# Side-chain substitutions in a nanobody against a bacterial GIY-YIG protein

The target was a bacterial GIY-YIG domain-containing protein: MKLMKIFYVYILASKKDGFLYTGLTSDLPKRIWEHKEGVAEGHTKSYSIKRLVYYEIHDTFEQAEIREKRIKRWRREWKDRLVEERNPEWNDLYSEICK

The starting binder was a nanobody: EVQLVESGGGVVQPGGSLRLSCAASGFTLRLATVYWYRQAAGIERELIASIEIDGETTYVKSVKGRFTISRDNSENTMYLQMNSLRAEDTGLYYCAKLKPGGGFIVSAIPPDYLYWGQGTLVTVSS

Predicted complex (target, then binder):
């Protein structure tokens, strides 16, 4: 049996009009848990950037990395539109991914 | 209400060209990810091309180099320019837009996660 590796490109928000963080991980529930618990590297204030507002799934690391780097370069307005396309209410999607 | 209306299909000889249109209403097309699909008789709809919010386009191998997506933001319309058409390009062509939600692989979006148009028929025959 061979496990298929999947890769997540995701966006965290402190709040709708707050700070955004774009990331890439192979284990989204674990990574978001780390952000929410404050164990993610380097941020004692990471509590404010903890809301999972967007994610997408890729079946190769190369495509996920290209996508992540591209989104990181986007203007804030484009990132807002990306989030709102699939999550117009800016809900925290964490409970959805942990089921 | 989201609506998508395809047009521009027709009968064309192999090697010919067609330009399909997808007129959108109920959303700003420039600010959304939008897709072209096609369906040959007896086969499931297949994704053939997409355009992202920042204008990046993606094509499946069978159409890359022959088909080009573009959009006209003033008309809220997406286009598919199809060149060097082949018999295997015959089918019903749809444009599609993602519904709110997540939890799918980007390369394999379930059909019920998409808003669809009615389709426009392209027939490539000699």
């Amino acid at each position: 049996m061979k496990l298929m590796k999947i890769f997540y490109v995701y966006i965290l928000a402190s709040k709708k009009d707050g700070f955004l963080y774009t990331g890439l991980t192979s284990d989204l529930p674990k990574r978001i848990w780390e952000h929410k618990e404050g164990v993610a590297e380097g941020h004692t204030k990471s509590y404010s950037i903890k809301r999972l507002v967007y994610y997408e799934i890729h079946d190769t690391f190369e495509q996920a990395e290209i996508r992540e780097k591209r989104i990181k370069r986007w203007r804030r307005e484009w990132k807002d539109r990306l989030v709102e396309e699939r999550n117009p209410e800016w809900n925290d999607l964490y409970s959805e991914i942990c089921k | 209400e989201v609506q998508l209306v395809e047009s521009g299909g027709g009968v064309v000889q192999p090697g010919g060209s067609l330009r399909l249109s997808c007129a959108a209403s109920g959303f700003t097309l420039r600010l959304a990810t939008v897709y072209w699909y096609r369906q040959a008789a007896g086969i499931e709809r297949e994704l053939i091309a997409s355009i992202e919010i920042d204008g990046e386009t993606t094509y499946v191998k069978s159409v890359k180099g022959r088909f080009t997506i573009s959009r006209d933001n003033s008309e809220n319309t997406m286009y598919l320019q199809m060149n060097s058409l082949r018999a295997e390009d015959t089918g019903l062509y749809y444009c599609a837009k993602l519904k709110p939600g997540g939890g799918f692989i980007v390369s394999a979006i379930p059909p019920d996660y998409l808003y669809w148009g009615q389709g426009t028929l392209v027939t490539v025959s000699s």

The site combined a helical surface with a stretch of strand. The target's helices presented charged residues, including Arg67, Arg70, Arg81, Glu85 and Arg86, near the aromatic pair Trp74 and Trp78. Its strand, from Tyr54 to His58, offered both side chains and backbone.

The structures and effects described here are all computed predictions, and none has been tested experimentally. Each step was compared with the incumbent, the best design up to that point. Numbering is sequential along each chain, without an antibody scheme, and residues belong to the binder unless assigned to the target.

1. Serine in place of Gly103 was predicted to be a strongly affinity-enhancing change. The starting nanobody could not be placed reliably on the target, whereas this variant settled with Ser103, in CDR3, grazing target Tyr55 and Ile57. Such light contact did not explain so large a gain. The variant became the incumbent.

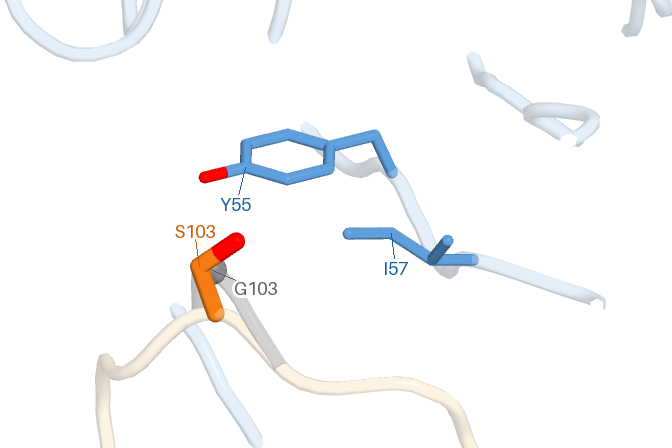
Serine in place of Gly103 beside target Tyr55 and Ile57, with the old side chain gray, the new one orange and target residues blue. Dashes in these pictures mark polar contacts in a single prediction; a bond that most other predictions lack is treated as absent in the text.

2. Aspartate in place of Glu56, with tryptophan in place of Phe104, was flagged by the prediction as probably far looser than the incumbent. Glu56 in CDR2 had formed a salt bridge with target Arg70, and Phe104 in CDR3 had rested against target Arg86. The variant had no dependable binding geometry. A shorter acid might have lacked the reach, or a larger ring the room.

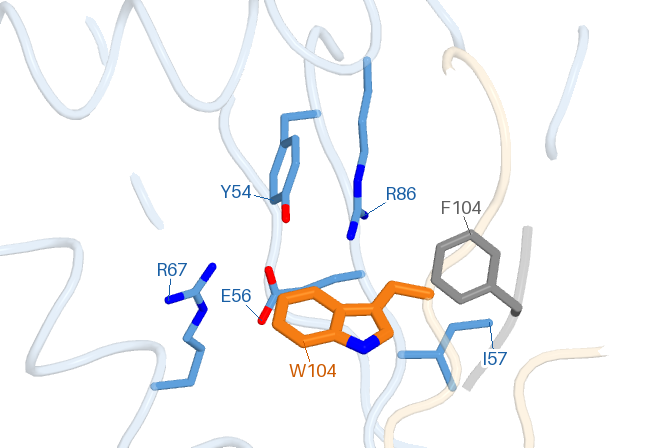
Tryptophan in place of Phe104, with target Tyr54, Glu56, Ile57, Arg67 and Arg86.

3. With tyrosine in place of Thr33, computed affinity came out far behind the incumbent's. This CDR1 threonine had hydrogen-bonded to target Glu85, with both backbone and side chain involved. Tyrosine carries its hydroxyl much farther out, on a bulky ring that probably did not fit, and no convincing complex emerged.

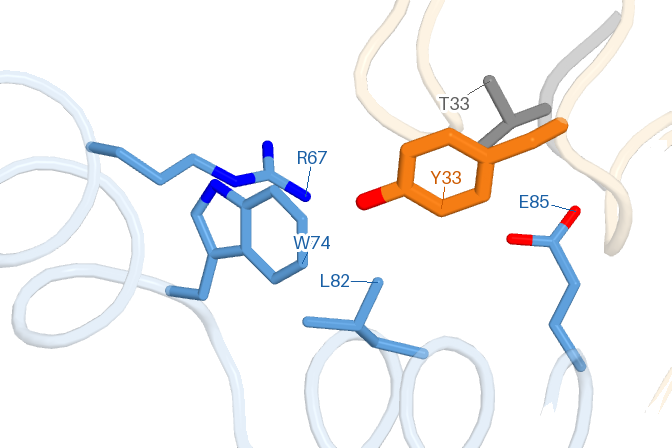
Tyrosine in place of Thr33, overlaid on the earlier pose with target Arg67, Trp74, Leu82 and Glu85.

4. With tyrosine in place of Leu31 and phenylalanine in place of Glu56, predicted binding went up. Tyr31 in CDR1 kept leucine's contact with target Arg81 and added packing and a hydrogen bond with target Glu77. Phe56 gave up the salt bridge but still lay against target Arg70, whose flat guanidinium group can suit an aromatic ring. Nearby, Ile53 traded target Leu82 for Trp74. Either substitution could have supplied the gain, and both were carried forward.

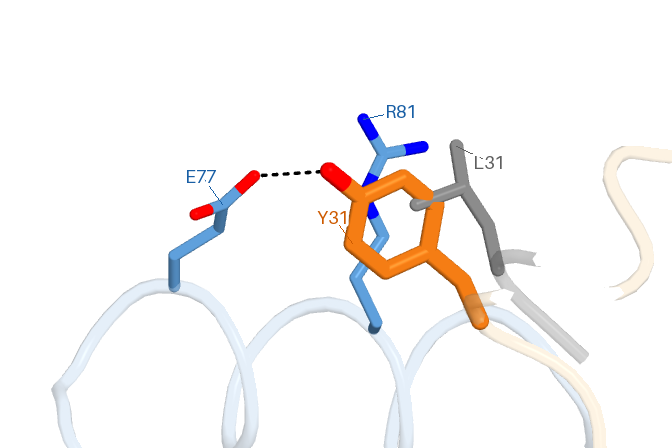
Tyrosine in place of Leu31, with target Glu77 and Arg81.

5. Given glycine in place of Ser103 and glutamate in place of Tyr113, the nanobody was expected to bind far more readily. Tyr113 in CDR3 had made no lasting contact, whereas Glu113 formed a salt bridge with target Arg86. The restored glycine exchanged serine's packing against target Tyr55 for a backbone hydrogen bond to target Glu96, and Phe104 picked up target Tyr54 and Glu56. Charge pairing and a more pliable loop may both have helped. This became the incumbent.

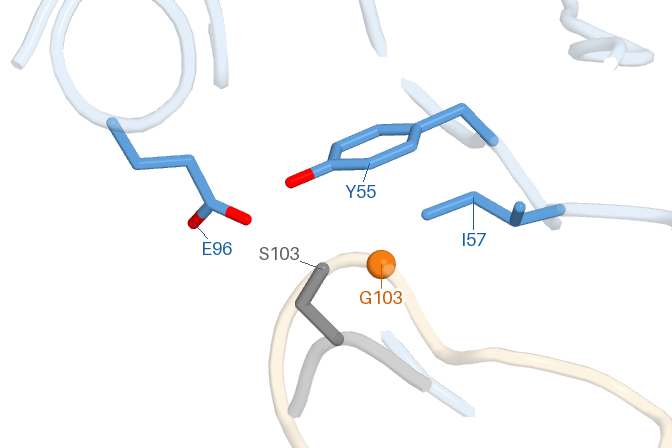
Glycine in place of Ser103, with target Tyr55, Ile57 and Glu96.

6. When arginine in place of Glu52 and glycine in place of Phe104 were introduced, the modelled complex was far weaker, and its arrangement was uncertain. Glu52 in CDR2 had paired with target Arg67, so arginine probably set like charges together. Glycine removed a ring that had touched target Tyr54, Glu56 and Arg86. Either loss might have been enough.

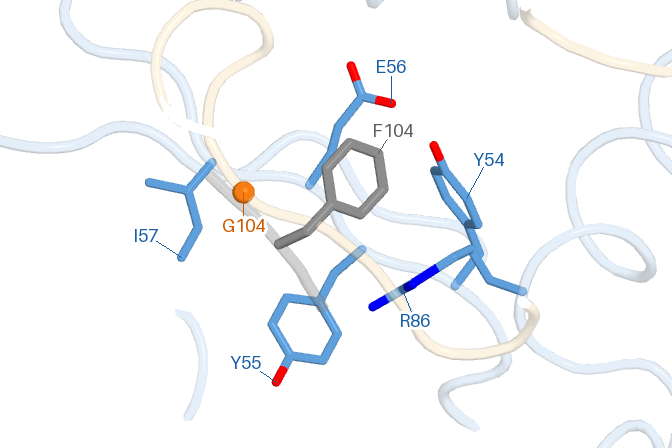
Glycine in place of Phe104, overlaid on the earlier pose with target Tyr54 through Ile57 and Arg86.

7. Tryptophan in place of Leu98 was a sharply affinity-reducing change in the prediction. The CDR3 leucine had leaned on target Arg86, and tryptophan also reached target Tyr54, Leu82 and Glu85. However, Phe104 lost target Tyr54 and Glu56, and the Gly103 hydrogen bond moved from target Glu96 to Tyr55. The large ring apparently made its contacts at its neighbours' expense.

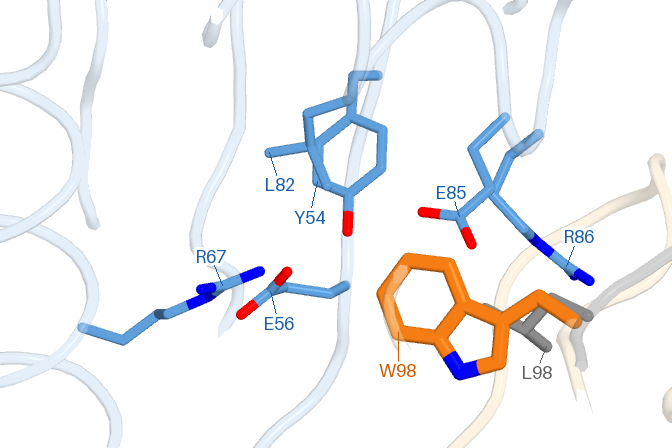
Tryptophan in place of Leu98, with target Tyr54, Leu82, Glu85 and Arg86.

8. Leucine in place of Tyr31, with tyrosine in place of Phe104, was predicted to give a much looser complex than the incumbent. Leu31 still met target Arg81. Tyr104 kept target Arg86 but lost the packing against target Tyr54 and Glu56 and the backbone hydrogen bond with target Ile57. That suggested the added hydroxyl was poorly accommodated, although this step did not isolate it.

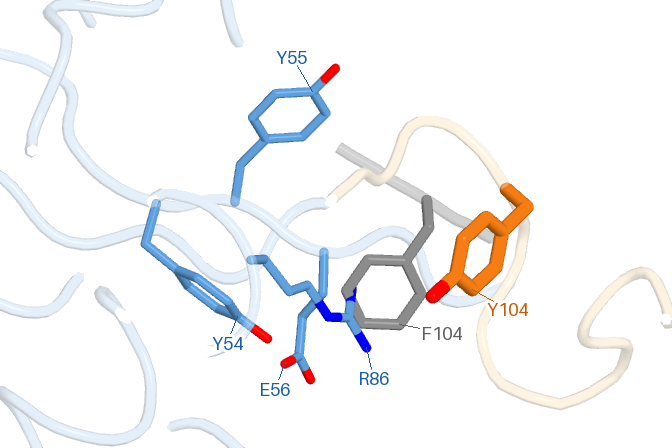
Tyrosine in place of Phe104, with target Tyr54, Tyr55, Glu56 and Arg86.

9. With leucine in place of Tyr31 and valine in place of Ile105, computed affinity came out about even. Position 31 still touched target Arg81, and position 105 in CDR3 still touched target Ile57, so smaller hydrophobic side chains seemed adequate. This also pointed to Tyr104 as the likelier problem in step 8. The incumbent stayed.

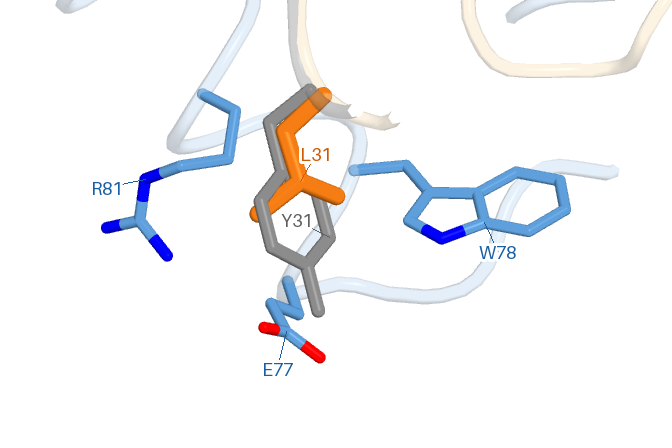
Leucine in place of Tyr31, with target Glu77, Trp78 and Arg81.

10. With leucine in place of Phe56, predicted binding went down. Both side chains lay against target Arg70, but a flat ring may cover arginine better than a branched chain does. The salt bridge from Lys97 to target Glu85 also disappeared, as did the bond from Gly103 to target Glu96.

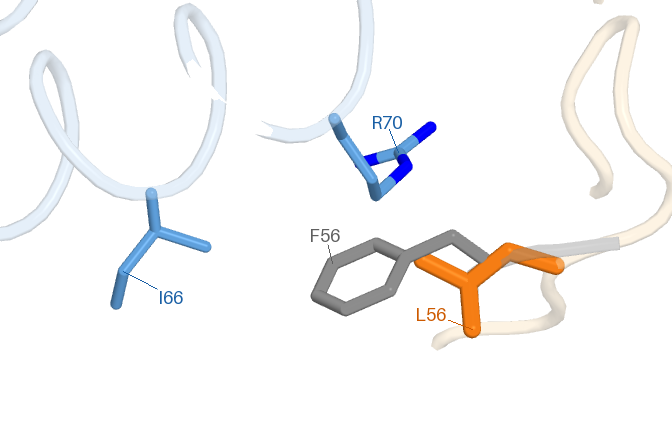
Leucine in place of Phe56, with target Ile66 and Arg70.

11. Carrying glycine in place of Arg30 and leucine in place of Tyr31, the nanobody was expected to bind much as before. Arg30 had only brushed target Trp78, so there was probably little to lose when glycine let go of it. Leu31 again preserved the contact with target Arg81. Neither CDR1 substitution was kept.

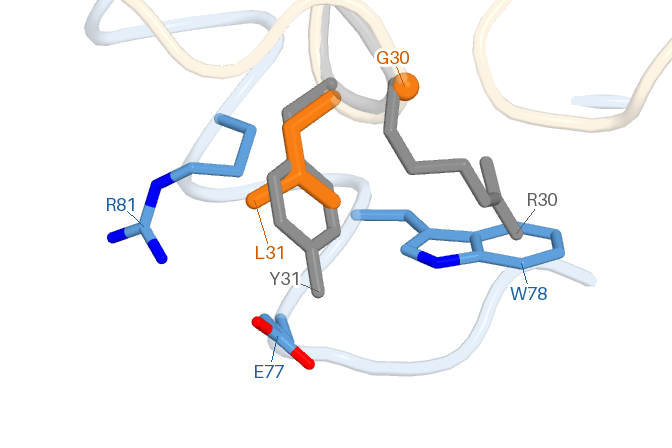
Glycine in place of Arg30 and leucine in place of Tyr31, with target Glu77, Trp78 and Arg81.

12. When glutamate in place of Tyr31 and tryptophan in place of Pro100 were introduced, the computed complex was far weaker and had no trustworthy orientation. Tyr31 had rested on target Arg81, and Pro100 on target Pro88. An acid near arginine looks attractive, but any benefit may have been outweighed by lost packing or by removing a proline that shaped CDR3.

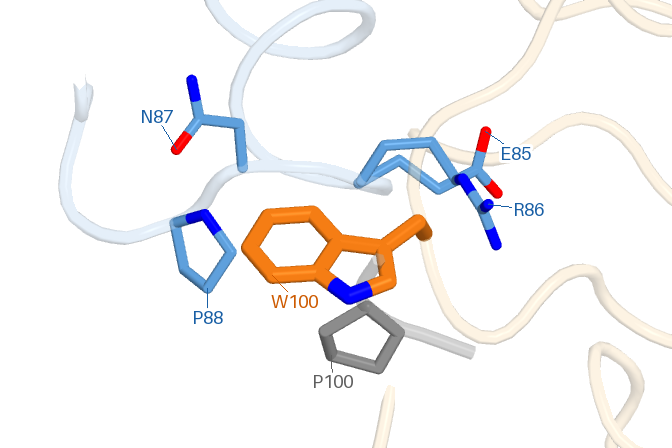
Tryptophan in place of Pro100, overlaid on the earlier pose with target Glu85 through Pro88.

13. Threonine in place of Glu52 was predicted to be a strongly affinity-reducing change. Threonine has neither the charge nor the length to reproduce the salt bridge with target Arg67, and the variant could not be positioned reliably. Made alone, this substitution supported an important role for the acid.

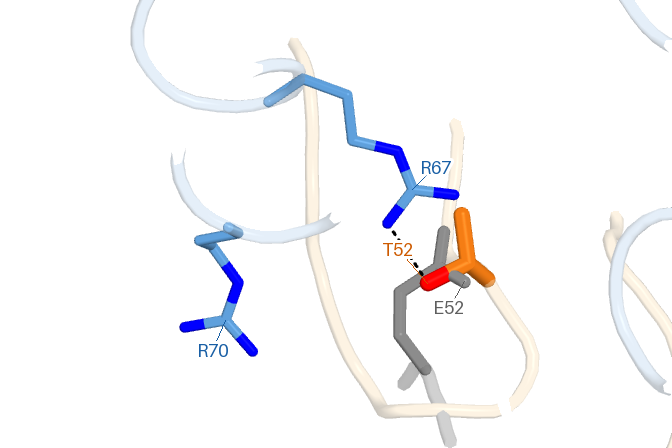
Threonine in place of Glu52, with target Arg67 and Arg70.

14. Valine in place of Ile53, with tyrosine in place of Glu113, was flagged in the modelling as probably far looser than the incumbent. Val53 in CDR2 retained isoleucine's contacts with target Trp74, Trp78 and Arg81. Tyr113 lost the salt bridge to target Arg86 without finding another partner, and Lys97 parted from target Glu85. The missing glutamate was the likelier cause, though valine may have contributed.

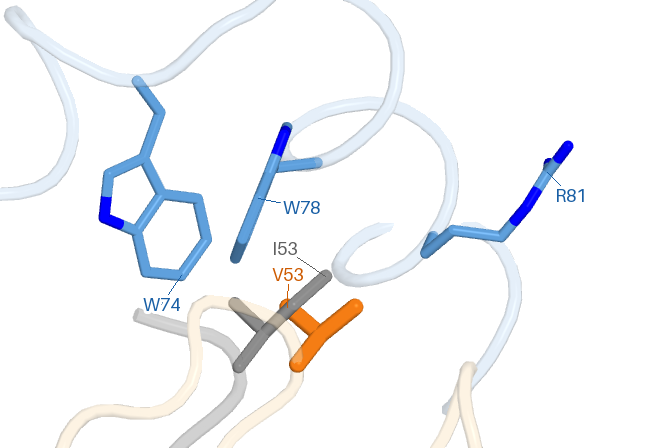
Valine in place of Ile53, with target Trp74, Trp78 and Arg81.

15. With serine in place of Gly101, predicted affinity came out far behind. Serine kept this CDR3 position's backbone pairing with target Arg86 and even added a hydrogen bond. Yet Lys99 lost its bond to that arginine, Gly103 lost target Glu96, and Phe104 lost target Tyr54. The loop may have needed glycine's freedom to make these contacts together.

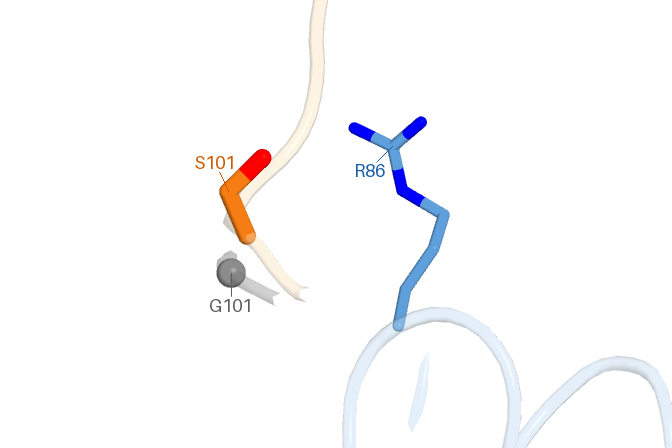
Serine in place of Gly101, with target Arg86.

16. With tyrosines in place of Ala32 and Ile53, modelled binding went down steeply. Ala32 in CDR1 had just skimmed target Glu85, while Ile53 had nestled among target Trp74, Trp78 and Arg81. No clear binding mode remained, suggesting that one or both rings crowded the helical surface.

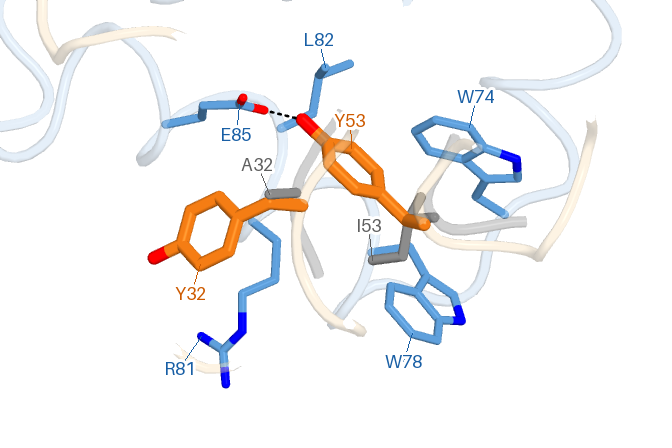
Tyrosines in place of Ala32 and Ile53, with target Trp74, Trp78, Arg81, Leu82 and Glu85.

17. Given leucine in place of Phe104, the nanobody was expected to bind less readily. Leu104 kept the backbone pairing with target Ile57 and added another with target Tyr55, but lost the ring's packing against target Tyr54, Glu56 and Arg86. Extra backbone bonding apparently could not replace that aromatic surface.

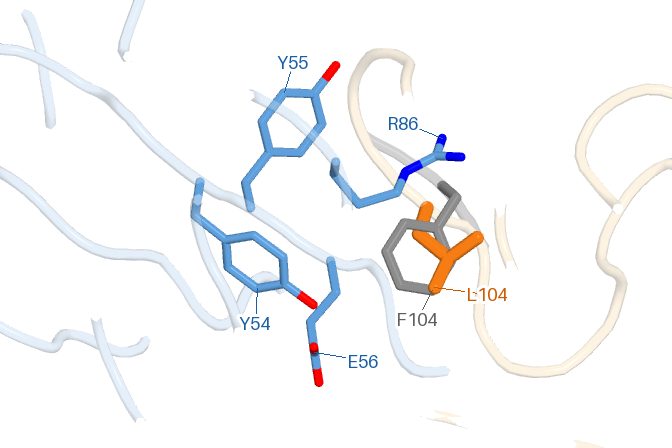
Leucine in place of Phe104, with target Tyr54, Tyr55, Glu56 and Arg86.

18. When tyrosine in place of Glu52 and isoleucine in place of Leu98 were introduced, the predicted complex was far weaker. Ile98 still touched target Arg86, while Tyr52 replaced the salt bridge with packing against target Glu56 and Arg67. The nanobody shifted, Asp54 took up target Arg67, and the links to target Glu85 from Lys97 and target Glu96 from Gly103 broke. This fitted a need for glutamate at 52, without clearing isoleucine.

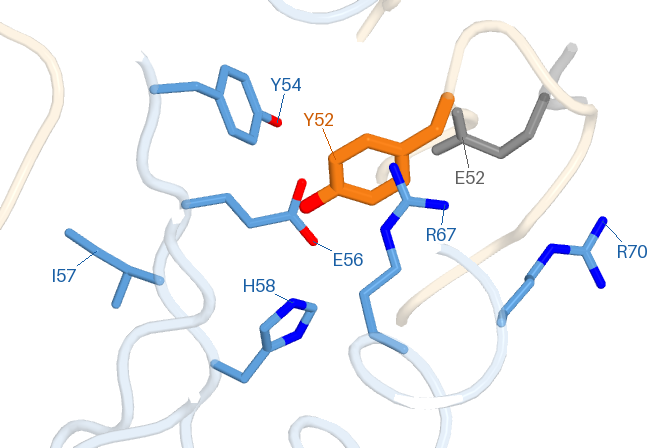
Tyrosine in place of Glu52, with target Glu56, Arg67 and Arg70 among the residues drawn.

The best design overall came from step 5. It differed from the start by tyrosine in place of Leu31, phenylalanine in place of Glu56 and glutamate in place of Tyr113. It ranked far above the start, with a confidently predicted interface.

Its sequence was: EVQLVESGGGVVQPGGSLRLSCAASGFTLRYATVYWYRQAAGIERELIASIEIDGFTTYVKSVKGRFTISRDNSENTMYLQMNSLRAEDTGLYYCAKLKPGGGFIVSAIPPDELYWGQGTLVTVSS

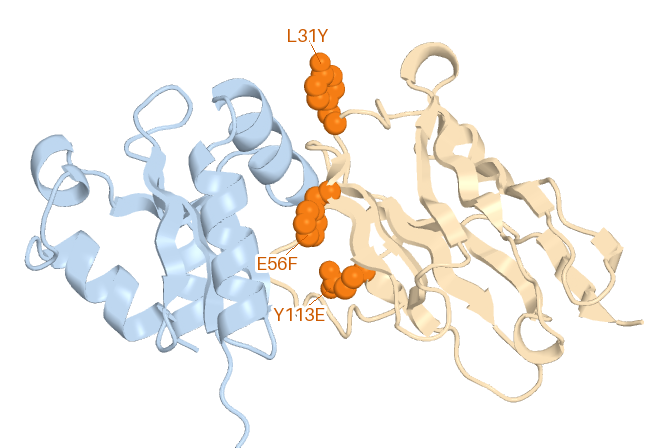
The whole final complex, with the target pale blue, the binder pale orange and side chains that differ from the start as orange spheres.

Against the target's helices, the predictions favored complementary charges and closely fitted packing. Glu52 paired with target Arg67, and every variant lacking it fared far worse. Glu113 paired with target Arg86, although it was only ever changed alongside another residue. Asp54 and Lys97, never varied, bridged to target Arg70 and Glu85 respectively. The preferred design also had a small hydrogen-bonding threonine at 33, a branched hydrophobic residue at 53 against the target's tryptophans, and an aromatic ring at 56 against target Arg70.

In CDR3, the predictions favored leucine at 98, glycine at 101 and phenylalanine at 104, with the backbones of Phe104 and Val106 bonded to target Ile57. Positions 30, 31 and 105 appeared more forgiving of smaller side chains. The changes to avoid were added bulk at 33, 98 or 101, loss of the acid at 52 and probably 113, and replacement of Phe104. New contacts at one residue were a poor trade in these models when the surrounding loop lost its own.